The target is the mRNA interferase HigB from Bacteroidota.

Target sequence: MRVHLIKRQTVEDFAIQYPGSRASLNDWLGKLKFADWDEPSDIKRTYNAVDVLGRNSNRVIFDIAGNNYRMICKYAFGANQVHLFVCWIGTHAEYDKICKAGSQYSINIY

Starting nanobody, numbered sequentially along the chain: EVQLVESGGGVVQPGGSLRLSCAASGFTFSTSVLYWYRQAAGIERELIASILGDGSKLYVDSVKGRFTISRDNSENTMYLQMNSLRAEDTGLYYCAADEFRGDTVSDYWGQGTLVTVSS

Modelled complex:
């Protein structure tokens, strides 16, 4: 199934504000256009280094610009397409604080 | 002014080859994600290939193994080598680019070059 990003503008706004993320996020958006996912394990076919979270959270963590940034998304498999919601983007240090608090399973600031 | 100008389209027999070029100006070419799209009559424009900023190449299944995307950053030019052409490859071929520029994100498009595969 094709993947529909909610919202591309959220990713673009972050890349504008954080210039060090621009090249990686531009490539990330480019890869997503070729994604064809039927189940959560297919995410790893599009992106080499992802963390698919458990607890039935339907969440995945992307590495952006190596160890500099992280992006938390929520996925929903629909009848005709996958919906991918951007829940949070930030620095790796901020991501570490989110994980220490256990909030990676529930955070959504967009 | 940003420009993307496609060339190299034409009429070719099935099994033939064409090389498309996309000459770019007015934006930062070397770090942009570049795309080829095609549009057959009466259907929506479809993505067929991409070359990422890191040099990774991506293809849809219908062209994989037959088409090769490449980029020459010194000439600000992207290419699409099309081999083993089929009638279903007929259409208008567009190059496109995504760029983060200053405080905006821009999608750039060419005007298209026509490829006709017929005997």
């Amino acid at each position: 199934m094709r993947v529909h990003l909610i919202k591309r503008q959220t990713v673009e706004d972050f890349a504008i504000q954080y210039p060090g993320s621009r090249a990686s996020l531009n490539d990330w958006l480019g890869k997503l256009k070729f994604a064809d996912w039927d189940e959560p394990s297919d995410i790893k076919r599009t992106y080499n280094a992802v963390d698919v979270l458990g607890r039935n959270s339907n969440r995945v963590i992307f590495d952006i610009a190596g160890n500099n940034y992280r992006m938390i998304c929520k996925y929903a498999f629909g009848a005709n397409q996958v919906h991918l919601f951007v829940c949070w983007i930030g620095t790796h240090a901020e991501y570490d604080k989110i994980c220490k608090a256990g909030s990676q399973y529930s955070i959504n600031i967009y | 002014e940003v420009q993307l100008v496609e060339s190299g389209g034409g009429v070719v027999q099935p099994g033939g080859s064409l090389r498309l070029s996309c000459a770019a100006s007015g934006f930062t070419f070397s770090t942009s994600v570049l795309y080829w799209y095609r549009q057959a009559a009466g259907i929506e424009r479809e993505l067929i290939a991409s070359i990422l900023g890191d040099g990774s190449k991506l293809y849809v299944d219908s062209v994989k193994g037959r088409f090769t995307i490449s980029r020459d950053n010194s000439e600000n030019t992207m290419y699409l080598q099309m081999n083993s052409l089929r009638a279903e490859d007929t259409g208008l071929y567009y190059c496109a680019a995504d760029e983060f520029r200053g405080d905006t994100v821009s999608d750039y498009w060419g005007q298209g070059t026509l490829v006709t595969v017929s005997s």

All structures and effects on binding here are computed predictions, not measurements.

Trial 1. In the starting nanobody, which is the first baseline, L58 in CDR2 lies against the target's K31 and F34. Is the L58A variant predicted to be better, worse or tied?

Result: Far worse. No reliable binding pose emerges. Alanine is probably too short to cover the aromatic ring of F34 and the hydrocarbon stem of K31.

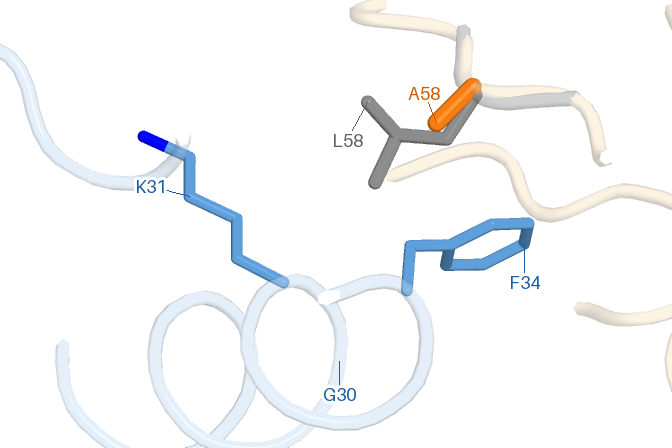
L58A on the baseline's pose, with the old side chain gray, the new one orange and target residues G30, K31 and F34 blue. Throughout, dashed lines are the polar contacts of just the one model drawn; some don't hold up in repeat predictions, and the text doesn't count them.

Trial 2. D98 in CDR3 forms salt bridges with the target's R8 and K33 and a backbone hydrogen bond with N26. Does D98E represent an improvement in predicted binding?

Result: No, a regression. Both salt bridges survive, but the hydrogen bond is lost. The extra methylene may nudge the loop out of position even though the charge is preserved.

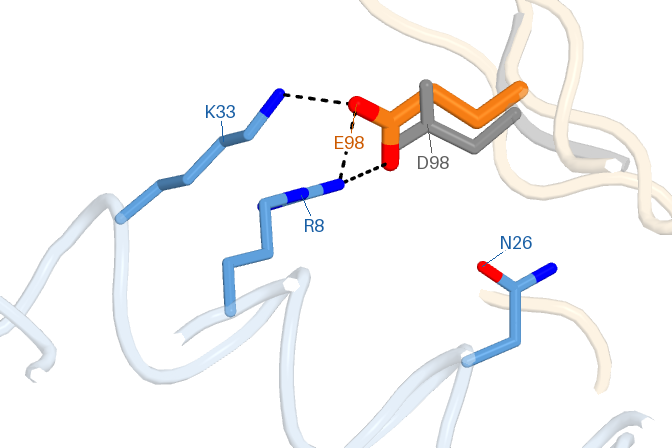
D98E with target residues R8, N26 and K33.

Trial 3. L58M replaces the CDR2 leucine that rests on the target's K31 and F34. What does it do to predicted affinity?

Result: It reduces it sharply, and the nanobody cannot be placed with confidence. Methionine is also hydrophobic, so leucine's branched shape seems to matter too.

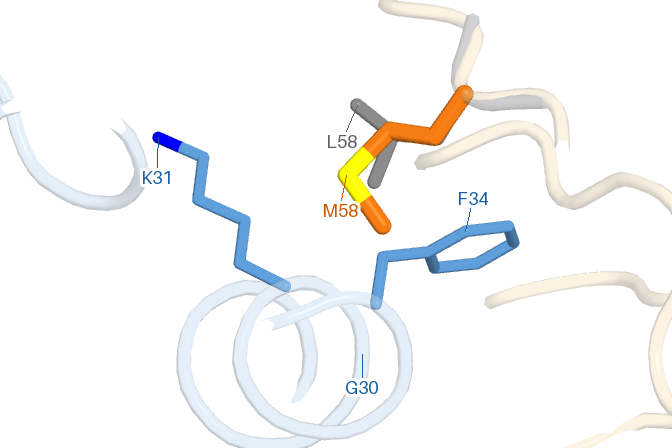
L58M on the baseline's pose, near target G30, K31 and F34.

Trial 4. D107 in CDR3 makes a salt bridge with the target's R8. If D107E were made, would modelled binding suffer?

Result: Yes, severely, with no dependable pose remaining. Since the charge is unchanged, the pairing with R8 may depend on aspartate's shorter reach.

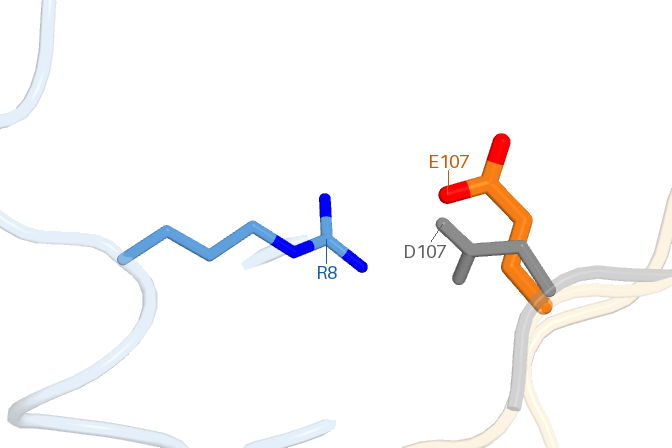
D107E on the baseline's pose, beside target R8.

Trial 5. The small S50 in CDR2 touches the target's F34. How would you characterise the predicted outcome of S50Y?

Result: Greatly impaired binding, and an uncertain pose. Aromatic rings can stack, but the binder's L47, L58 and V60 already gather around F34, probably leaving no room for tyrosine.

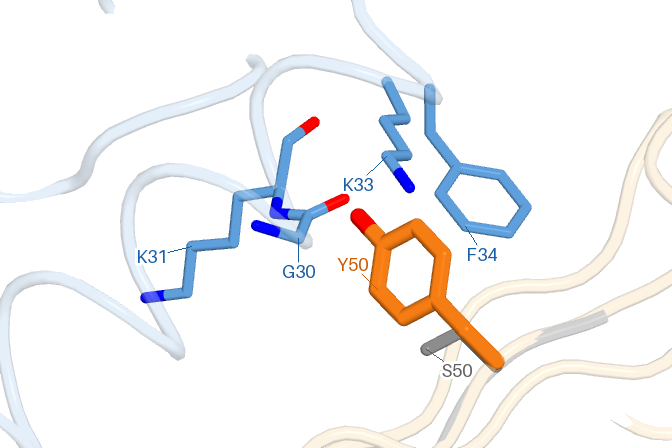
S50Y on the baseline's pose, with target G30, K31, K33 and F34.

Trial 6. V33 in CDR1 sits against the target's N26. Does the V33Y variant come out better, worse or tied in the prediction?

Result: Much worse. The complex has no trustworthy arrangement. A large ring in place of compact valine may crowd the target helix.

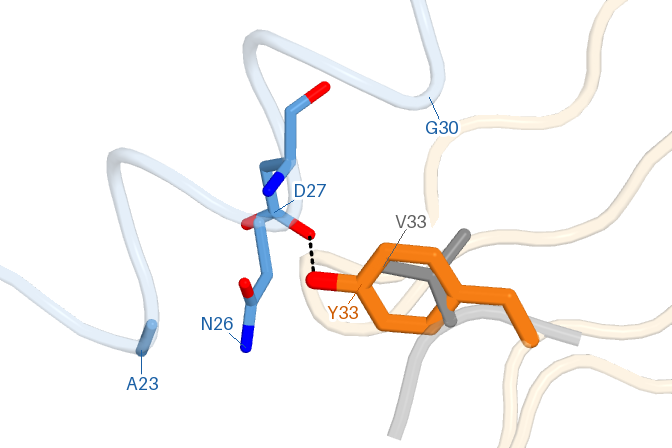
V33Y with target A23, N26, D27 and G30.

Trial 7. S50V changes the binder serine touching the target's F34 to a small hydrophobic residue. Is this mutation expected to improve binding?

Result: No, it is a large regression, without a settled pose. Taken with S50Y, this suggests that the position needs serine's small size, its hydroxyl or both.

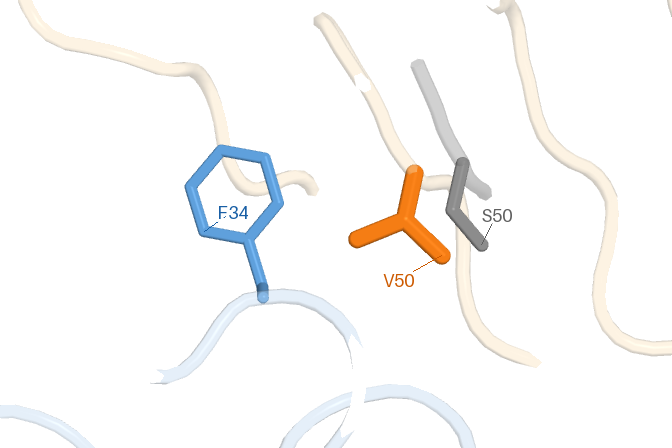
S50V beside target F34.

Trial 8. L58E puts a negative charge where the binder's leucine meets the target's K31 and F34. What happens to computed affinity?

Result: It falls steeply, and no convincing pose is found. Glutamate could in principle pair with K31, but it is probably a poor cover for the nonpolar F34.

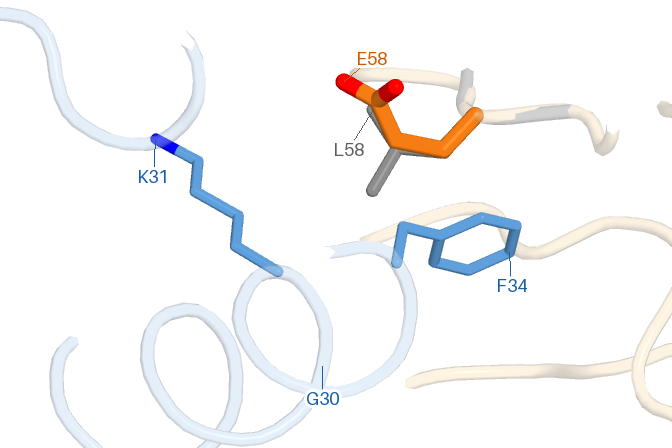
L58E on the baseline's pose, near target G30, K31 and F34.

Trial 9. F100 in CDR3 nestles among the target's E12, A15, R22 and N26. Would predicted binding suffer with F100Y?

Result: Yes, greatly, leaving the pose in doubt. Tyrosine adds only a hydroxyl, so this niche may lack the space or the hydrogen-bonding partner for one.

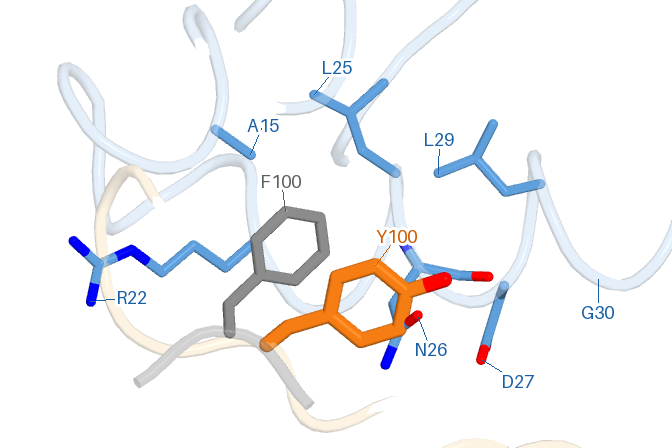
F100Y on the baseline's pose, with target residues including A15, R22, N26 and L29.

Trial 10. V33I adds one carbon to the CDR1 valine that contacts the target's N26. What is the modelled outcome?

Result: Badly impaired binding, with no reliable placement. As both isoleucine and tyrosine fare poorly, the space here appears too tight for more than valine.

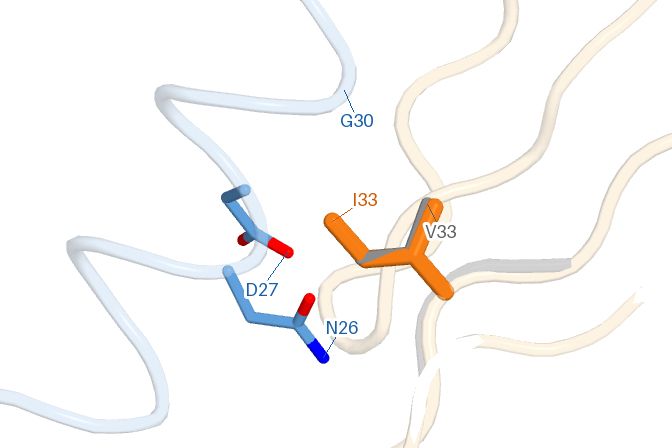
V33I on the baseline's pose, with target N26, D27 and G30.

Trial 11. L52 in CDR2 lies across the target's D27, G30 and K31. Which tag fits the prediction for L52N: better, worse or tie?

Result: Worse by a wide margin, and the pose is unresolved. G30 has no side chain, and polar asparagine probably covers this flat spot on the helix less well than leucine.

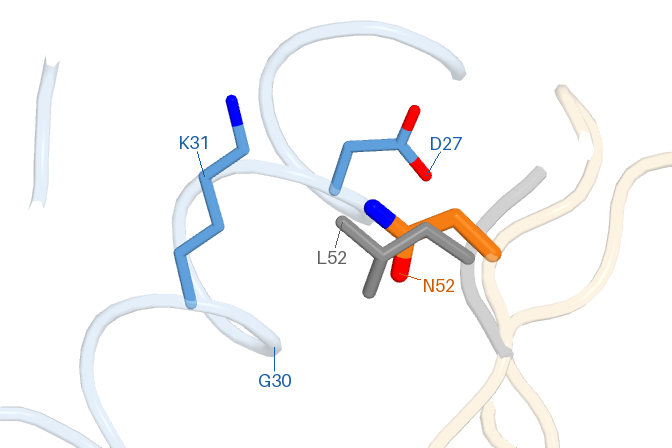
L52N on the baseline's pose, with target D27, G30 and K31.

Trial 12. L52I swaps the same binder leucine, over the target's D27, G30 and K31, for its isomer. Does predicted binding improve?

Result: No, it regresses heavily, again without a credible pose. Isoleucine branches closer to the backbone, which suggests that shape matters here as well as hydrophobicity.

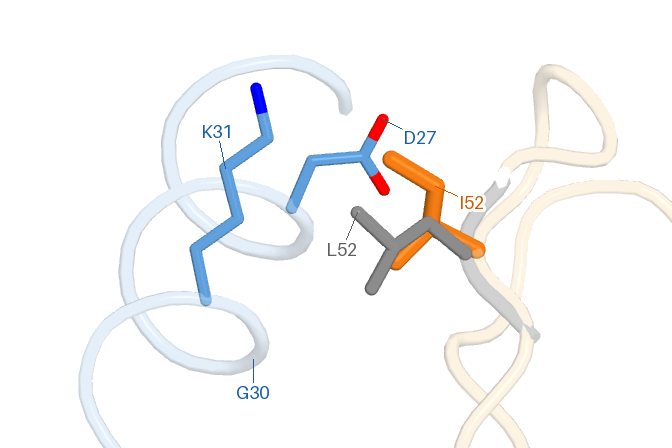
L52I on the baseline's pose, with target D27, G30 and K31.

Trial 13. G53 in CDR2 makes a backbone hydrogen bond with the target's D27. What does G53M do to expected affinity?

Result: It reduces it greatly. With no dependable pose there are no contacts to explain the loss, though a long nonpolar side chain may fit poorly beside the charged D27.

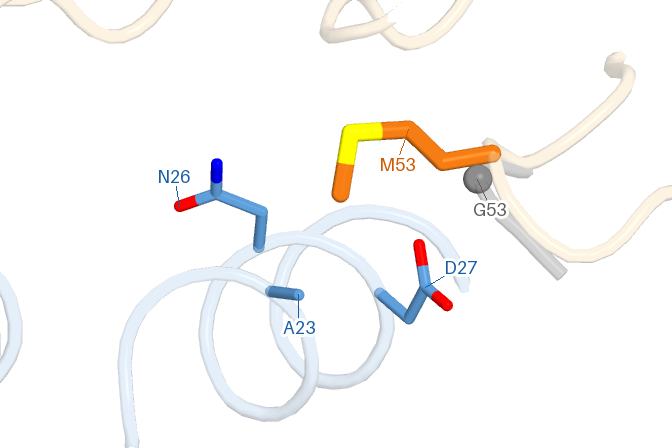
G53M with target A23, N26 and D27.

Trial 14. V105 in CDR3 rests against the target's E12 and I16. If V105I were made, would modelled binding suffer?

Result: No, it would improve, and this variant becomes the baseline. I105 keeps the contact with E12 but leaves I16, which the binder's D103 now touches, while the binder's F100 loses contact with E12. The larger side chain may reseat the loop, but these exchanges do not clearly explain the gain.

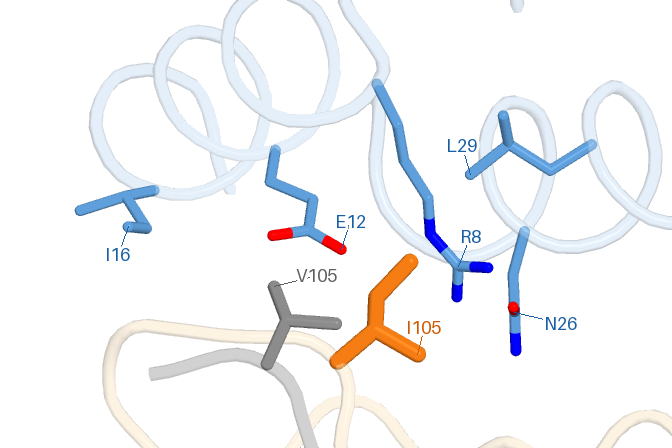
V105I with target R8, E12, I16, N26 and L29.

Trial 15. G53T gives a short polar side chain to the binder glycine whose backbone bonds to the target's D27. How would you characterise the predicted outcome?

Result: Greatly improved binding, so G53T joins V105I in the baseline. T53 keeps the backbone bond, adds another hydrogen bond to D27 and packs against it. Elsewhere, binder F100 regains target E12, and binder L52 loses target G30. Threonine's hydroxyl probably offers the carboxylate a partner that neither glycine's missing side chain nor methionine's nonpolar one can supply.

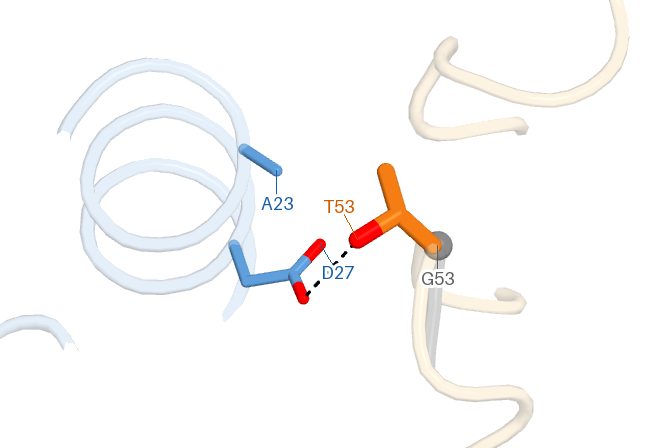
G53T with target A23 and D27.

Trial 16. In this baseline, T104 in CDR3 forms a hydrogen bond with the target's E12. Is the T104G variant predicted to be better, worse or tied?

Result: Better, and the mutation is carried forward. G104 gives up that bond and only grazes the target's E12 and I16, so direct contacts do not account for the gain. Glycine's flexibility may let the loop settle with less strain.

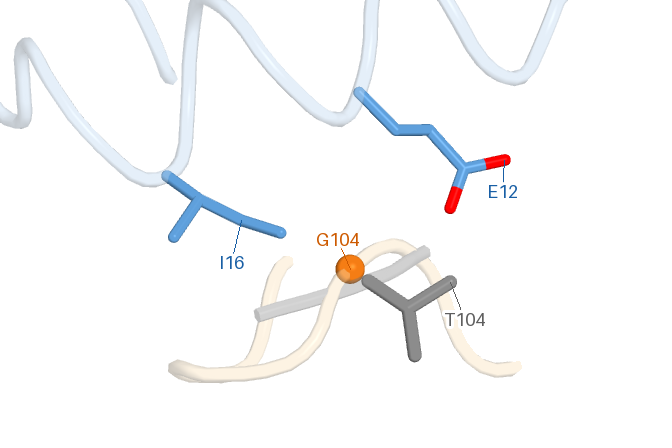
T104G with target E12 and I16.

Trial 17. F100H puts a smaller, polar ring where the binder's phenylalanine contacts the target's E12, A15, R22 and N26. Does it represent an improvement in computed binding?

Result: No, a large regression, and the baseline keeps F100. H100 touches the target's E12, N26 and L29, with a hydrogen bond to N26 and a backbone one to R22, but no longer packs against A15 or R22. Binder D98 gains a salt bridge with target R8 that the baseline lacks, while binder I105 loses a backbone hydrogen bond with E12. The new polar contacts apparently cannot make up for phenylalanine's hydrophobic fit.

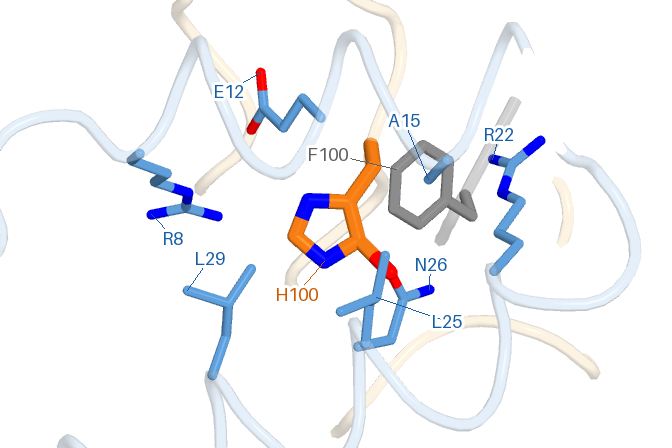
F100H with target residues including E12, A15, R22, N26 and L29.

The best design overall carries G53T, T104G and V105I. It is predicted to bind far better than the starting nanobody, with a confidently modelled interface.

Final sequence: EVQLVESGGGVVQPGGSLRLSCAASGFTFSTSVLYWYRQAAGIERELIASILTDGSKLYVDSVKGRFTISRDNSENTMYLQMNSLRAEDTGLYYCAADEFRGDGISDYWGQGTLVTVSS

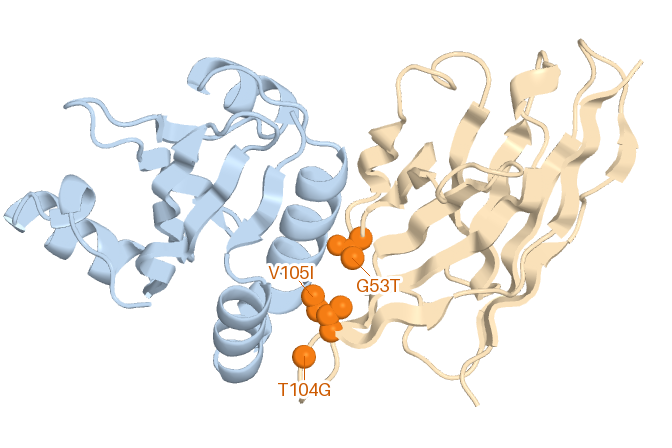
The whole final complex, with the target pale blue, the binder pale orange and the side chains that differ from the start as orange spheres.

What does this target want from a binder? The predictions favor a close hydrophobic fit against its helices. The binder's L47, S50, L58 and V60 surround the target's F34, with leucine preferred at 58 and the small serine at 50. Along the same helix, binder Y35 meets G30 and K33, L52 covers D27 and K31, and a compact V33 sits by N26 and D27. Binder position 100 does best with a plain phenyl ring among E12, A15, R22 and N26.

Around that core, the predictions favor short polar side chains: threonine at 53 for the target's D27, and aspartates at 98 and 107 for its K33 and R8. In CDR3, they also favor glycine at 104 and isoleucine at 105, the latter lying against the target's R8 and E12.

They argue against extra bulk at binder positions 33 and 50, methionine at 53, longer acids at 98 and 107, and more polar residues at 52, 58 and 100. Even mild-looking swaps such as L52I and L58M are predicted to be costly, so matching a residue's chemical class appears not to be enough on this surface.